The target was a GCN5 family acetyltransferase from Stenotrophomonas: MANQEGIALAPAEPEDVEQLCTSLQRFNRPFVGEAQESEVRIVARDAQGALLGGILADVALGWLEIHVLWVEPGLRSTGLGSALLEACERRARELGAHSARLDTFDWQAEPFYACHGYAVFARLGDYPPGHERVFMSKRLV

The starting design was a 73-residue minibinder: MTEEIREELEEVAAADDDELAAYMEEVDREIAEEDLEITGRAGVALFVLSHQLRRGDITPDEFRAKVKALLEQ

In silico complex, binder last:
Amino acid sequence: MANQEGIALAPAEPEDVEQLCTSLQRFNRPFVGEAQESEVRIVARDAQGALLGGILADVALGWLEIHVLWVEPGLRSTGLGSALLEACERRARELGAHSARLDTFDWQAEPFYACHGYAVFARLGDYPPGHERVFMSKRLV
Amino acid sequence: MTEEIREELEEVAAADDDELAAYMEEVDREIAEEDLEITGRAGVALFVLSHQLRRGDITPDEFRAKVKALLEQ
């Protein structure tokens, strides 16, 4: 599409992406300060170094966000998933989190999180078509 | 199991209640200072047993007995 003189539309360059992010961060600064994202990562490996499971999460702005909780199928029902989740939540409280959140698909782990006190606060339908994406949260304090 | 895990299991199996509390705090400190890495199935079992102990699902005596059983594998 041709642009009028003085306004050009073009694909972003890498430096444009960085500058856009920086501009938004600067705009947000008065509300969040120099807030830092603290990572929580716990992994289990066998003797050969292969992953048996783990949890990847971060704490920012008073919230724990769980990105990944995975346990090899052969170790499911051993309690490893629960142990990982609770260790992560305990660390998050030390980092100042008052609440936790995650999203999961309707075929994944909704019942597991519900057993640990997470409650659904939103569902997005047809995400993917025929399924739901489920958003859950829990008060940690 | 590795020699390091065996030594950890031996120490924990012989620990009194105050030493167990200190052990749990050390695990939390490792998570806080560095990513915690759990090694091997014995390490996984110890981590799960520690979680059960924190919840009160097992007593310290039951915990020590179960850790000792891991050493016998």

The site on the target comprised a strand running from Glu39 to Arg45, an adjacent helix from Thr78 to Glu94, and nearby residues including Leu52 and Leu75. Binder residues 35 to 40 lay along the strand, while the binder's second and third helices met the target helix. All structures and binding effects described here came from computation alone, with nothing measured. Each mutant was compared with the parent, the best design at that point.

With Glu37Phe/Ile38Leu in the binder, predicted binding went down. Phe37 still lay against target Val43 and Arg45, but could not form the glutamate's salt bridge to Arg45. Leu38 kept the isoleucine's backbone hydrogen bonds and its contact with target Ala44. The lost charge pair was the likelier cause, though neither swap was tested alone.

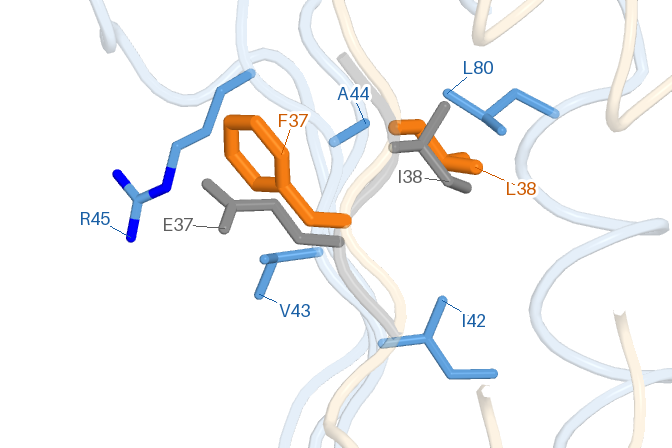
Glu37Phe/Ile38Leu beside target Val43, Ala44 and Arg45, with old side chains gray, new ones orange and target residues blue. Each close-up shows one of several predicted models, with close polar atoms joined by dashes; only those that persist from model to model count as bonds in the text.

The next mutant, Val48Gln/Arg55Tyr, was computed to be strongly destabilizing for binding. In the parent, Val48 rested on target Gly79 and Leu80, and Arg55 paired with target Glu86. The mutant could not be placed reliably. A longer, polar side chain on a nonpolar patch and the loss of a positive charge were both plausible causes.

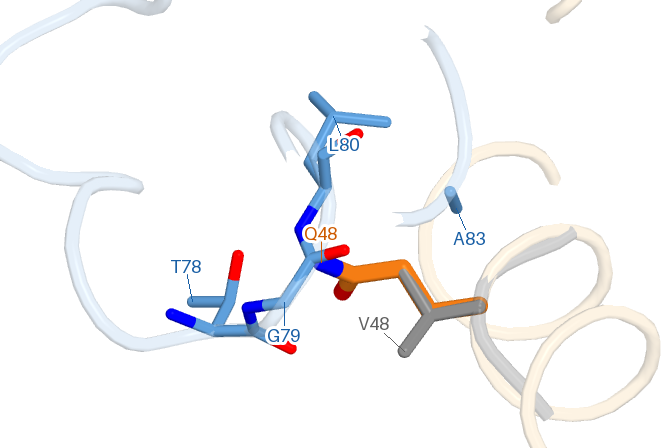
Val48Gln, laid onto the parent's pose, with target Gly79, Leu80 and Ala83.

Asp28Asn/Val48Leu looked like a much worse binder than the parent in the prediction. Its position on the target was uncertain. Asn28 removed the charge that had paired with target Arg90, and Leu48 added bulk facing target Gly79. Both mutants that enlarged residue 48 had now fared badly, hinting at limited room, but each carried a second swap.

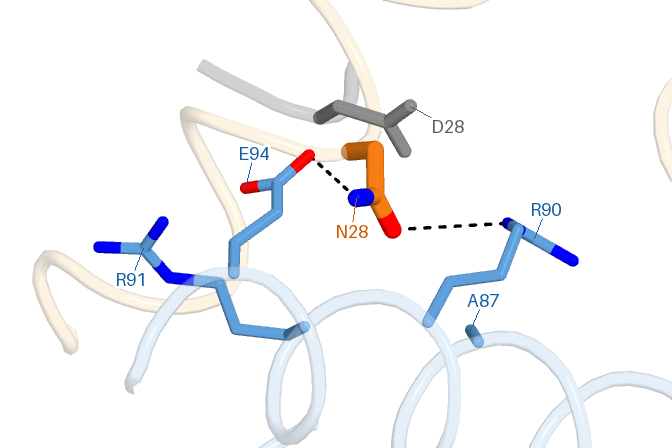
Asp28Asn near target Arg90, Arg91 and Glu94.

Here Val44Phe/Phe47Asp sharply lowered predicted binding. No dependable complex emerged. The binder's Val44 had touched target Leu80, and Phe47 had covered target Leu80, Ala83, Leu84 and Ala87. Aspartate would bring a charge to that hydrophobic surface, probably at a high cost, although the larger residue 44 may also have contributed.

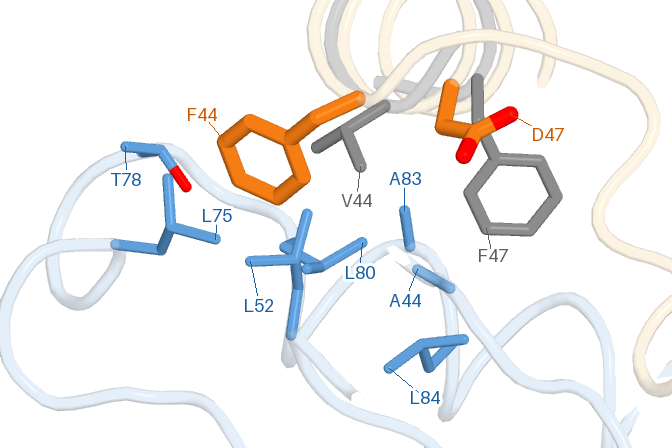
Val44Phe/Phe47Asp, laid onto the parent's pose, with target Leu75, Leu80, Ala83 and Leu84.

Ala32Gln/Arg55Lys was expected to weaken binding. Gln32 kept the alanine's contact with target Arg91 and added a hydrogen bond involving the backbone. Lys55, though still positive, made no lasting contact where arginine had reached target Glu86. That loss may have outweighed the new bond.

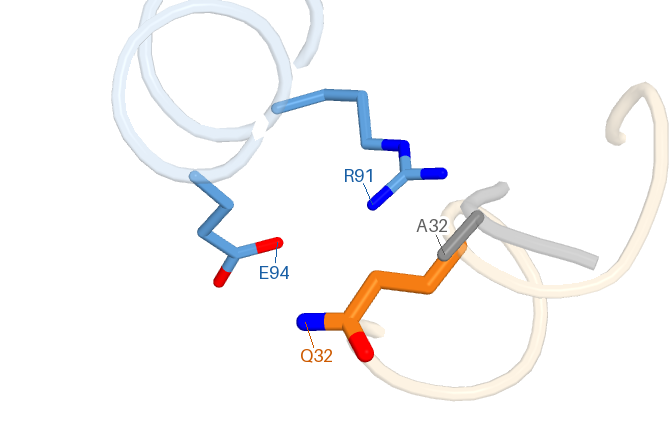
Ala32Gln beside target Arg91 and Glu94.

With Thr39Ile, predicted binding went up greatly, and this mutant became the parent. Threonine had only grazed target Arg45, and isoleucine brushed Asp46 and Ala47 as well. Elsewhere, binder Arg41 settled against target Leu75, while binder Leu36 lost a backbone hydrogen bond to target Arg41. Isoleucine favors an extended backbone and may have steadied the loop, but these contacts did not explain so large a gain.

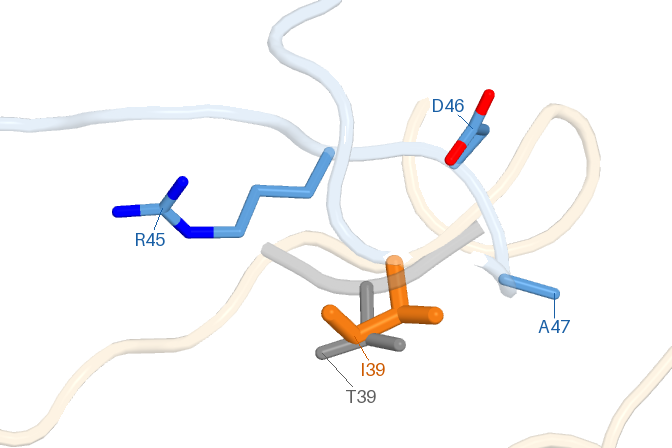
Thr39Ile beside target Arg45, Asp46 and Ala47.

For Arg54Ala, the computed verdict was destabilizing. Arg54 had lain against target Arg90 despite their like charges, and alanine no longer reached the target. Binder Ile31 also shifted from target Ile42 and Arg91 toward Ala87 and Arg90. The long side chain's packing was apparently worth more than any repulsion cost.

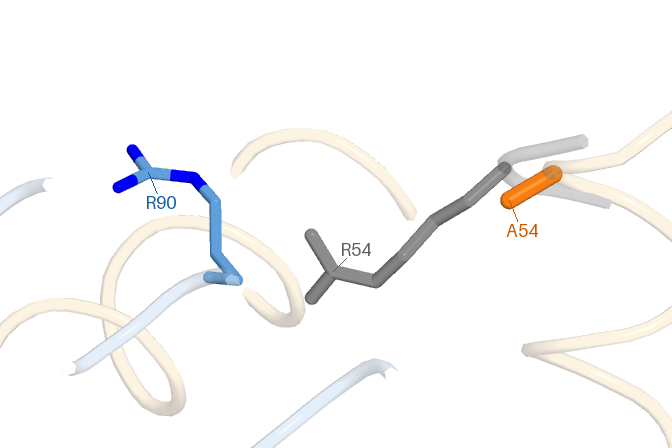
Arg54Ala opposite target Arg90.

In the model, Glu34Lys/Phe47Met looked far poorer than the parent. It had no trustworthy binding mode. Lys34 removed a like-charge pairing with target Glu39, but put a positive charge near target Arg41. Met47 stayed hydrophobic, yet lacked the flat ring that had covered target Leu80, Ala83 and Leu84. The two effects could not be separated.

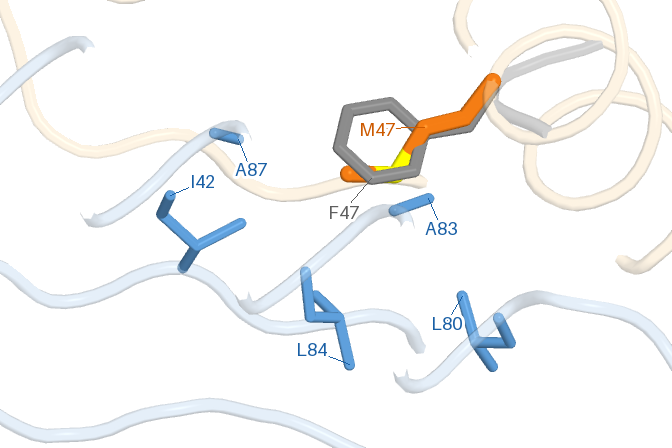
Phe47Met with target Leu80, Ala83, Leu84 and Ala87.

Gly40Pro/Arg54Glu lowered computed binding severely. The mutant's placement was unresolved. Gly40 had formed a backbone hydrogen bond with target Arg45, and proline, with its constrained ring and no amide hydrogen, could have disrupted that pairing. Glu54 offered an opposite charge to target Arg90, but any benefit was hidden in the pair.

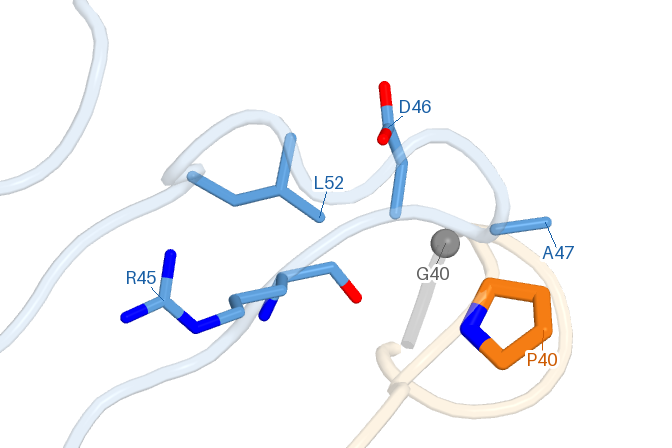
Gly40Pro near target Arg45, Asp46 and Ala47.

The prediction for Val44Phe/His51Gln was much weaker binding. Phe44 reached beyond target Leu80 to Ala44, Arg45, Leu52 and Leu75, but binder Val48 lost its contact with Leu80, so the ring may have been too bulky. Gln51 touched target Ala83 and Ala87 and gave up the histidine's hydrogen bond to target Glu86.

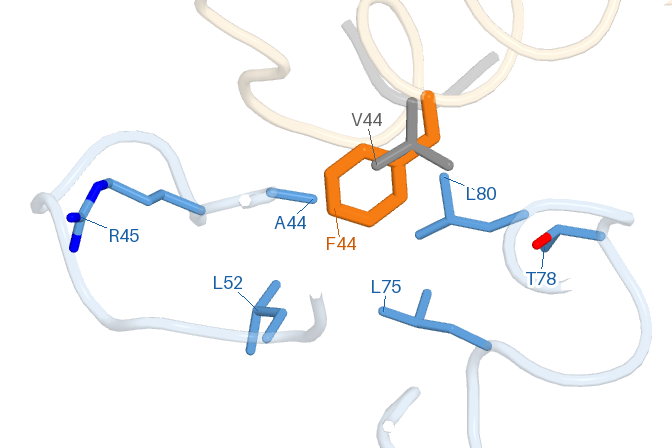
Val44Phe among target Ala44, Leu52, Leu75 and Leu80.

With Leu36Lys, modelled binding fell steeply. Leucine had only skimmed target Ile42, whereas lysine packed against it and made backbone hydrogen bonds to target Arg41 and Val43. The added contacts did not account for the result. One possibility was that a positive charge suited this hydrophobic, arginine-flanked spot poorly.

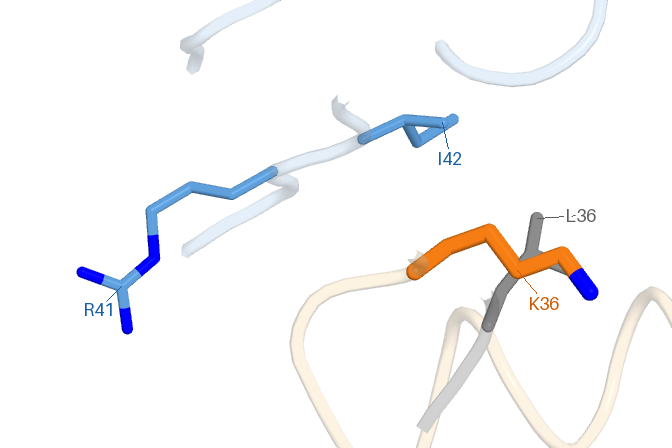
Leu36Lys beside target Arg41 and Ile42.

Val44Ile/Arg55Asn was computed to be stabilizing, and both swaps were carried forward. With one more carbon, Ile44 kept target Leu80 and added target Ala44 and Leu75, suggesting a recess that suited modest growth. Arg55 had by now almost lost touch with target Glu86, and the shorter Asn55 hydrogen-bonded to it. Either swap could have supplied the gain.

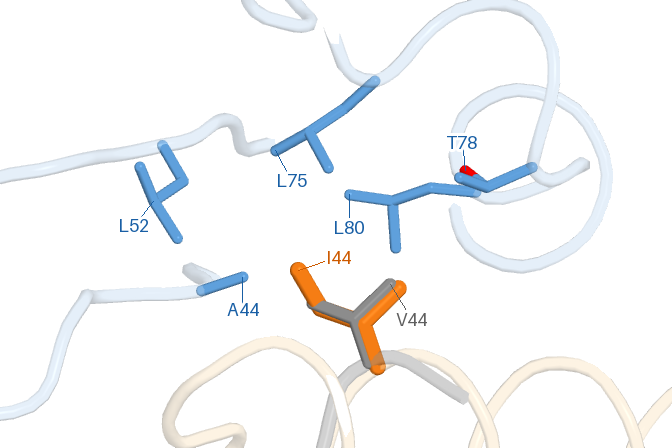
Val44Ile among target Ala44, Leu52, Leu75 and Leu80.

Ser50Tyr looked, by prediction, like a far worse binder than the parent. Neither serine nor tyrosine held a contact with the target, so the interface offered no explanation. The large ring may have disturbed the packing of the binder's own third helix.

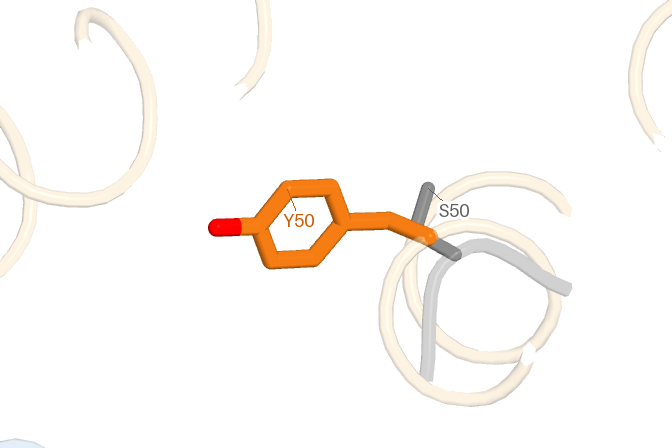
Ser50Tyr, with no target residue close enough to be drawn.

Here Ile31Glu cut predicted binding heavily. Ile31 had nestled against target Ile42 and Arg91. Glutamate left both for a salt bridge with target Arg90, and binder Ala32 moved toward target Glu94. An exposed charge pair seemed a poor exchange for hydrophobic contact between the target's strand and helix.

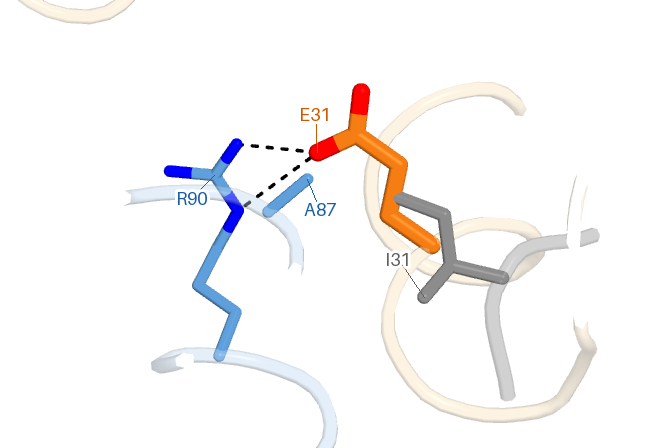
Ile31Glu near target Ala87 and Arg90, with the parent laid onto the mutant's pose.

Glu34Asn/His51Val was expected to strengthen binding, and it became the parent. Glu34 had paired with target Arg41 but sat near the like charge of target Glu39, whereas neutral Asn34 hydrogen-bonded to the backbone of both. Val51 kept target Ala83 and dropped the bond to target Glu86. Binder Val48 also gained Ala83, and binder Arg41 bonded to the backbone of target Gly74, while binder Asp28 lost its salt bridge to target Arg90.

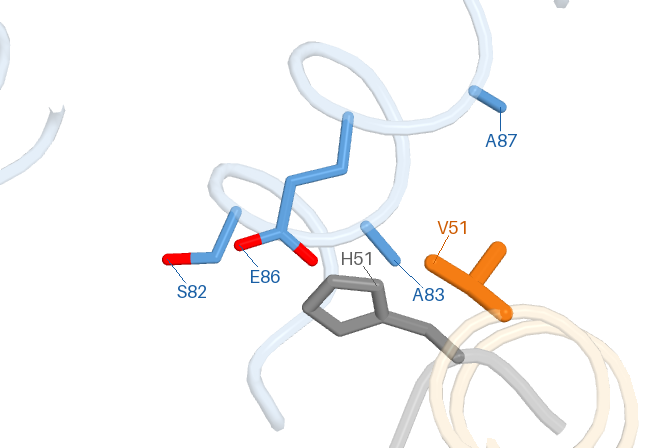
His51Val beside target Ala83, Glu86 and Ala87.

With Asn34Gly, predicted binding stayed about the same, and Asn34 was retained. Glycine lost the hydrogen bonds and only brushed target Arg41. Those bonds therefore seemed to add little, and the preceding gain more likely came from Val51, from removing Glu34, or from both.

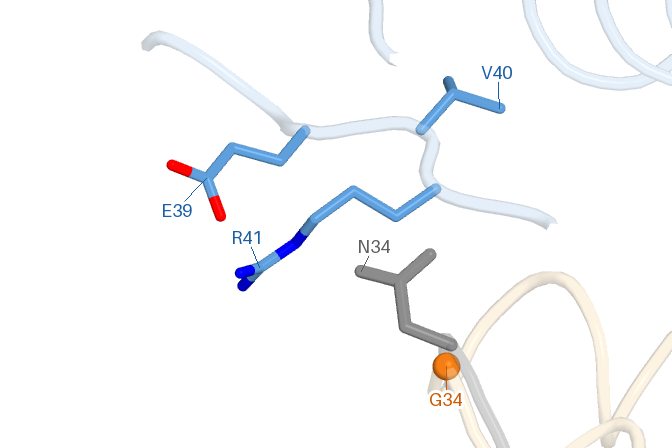
Asn34Gly beside target Glu39, Val40 and Arg41.

The best design overall carried Glu34Asn/Thr39Ile/Val44Ile/His51Val/Arg55Asn. Its interface was modelled with confidence, and its predicted binding was far better than that of the starting design.

Its sequence was: MTEEIREELEEVAAADDDELAAYMEEVDREIAENDLEIIGRAGIALFVLSVQLRNGDITPDEFRAKVKALLEQ

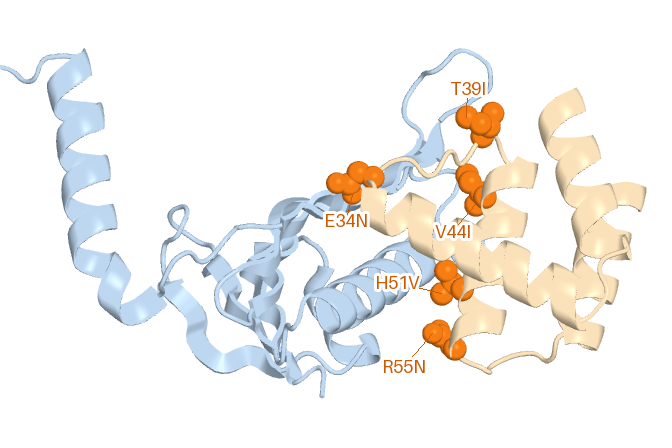
The whole final complex, with the target pale blue, the binder pale orange and the side chains that differ from the start as orange spheres.

Taken together, the predictions favored a closely fitted hydrophobic face on the binder's third helix. Phe47 covered target Leu80, Ala83, Leu84 and Ala87, Ile44 reached target Ala44, Leu75 and Leu80, and compact valines at 48 and 51 met target Ala83. These preferences all rested on paired swaps. Single swaps gave firmer support to hydrophobic Ile31 against target Ile42 and Arg91, to isoleucine over threonine at 39, and to a long arginine at 54 alongside target Arg90.

Along the target strand, the favored binder kept backbone hydrogen bonds from Ile38 and Gly40 to target Arg45. At the rim, Asn55 suited target Glu86, and position 34 accepted asparagine or glycine. The predictions argued against glutamate at 31, lysine at 36, tyrosine at 50 and alanine at 54. Less certainly, they disfavored phenylalanine at 37 or 44, proline at 40, replacing Phe47 and enlarging Val48. Extra contacts alone did not ensure better predicted binding to this target.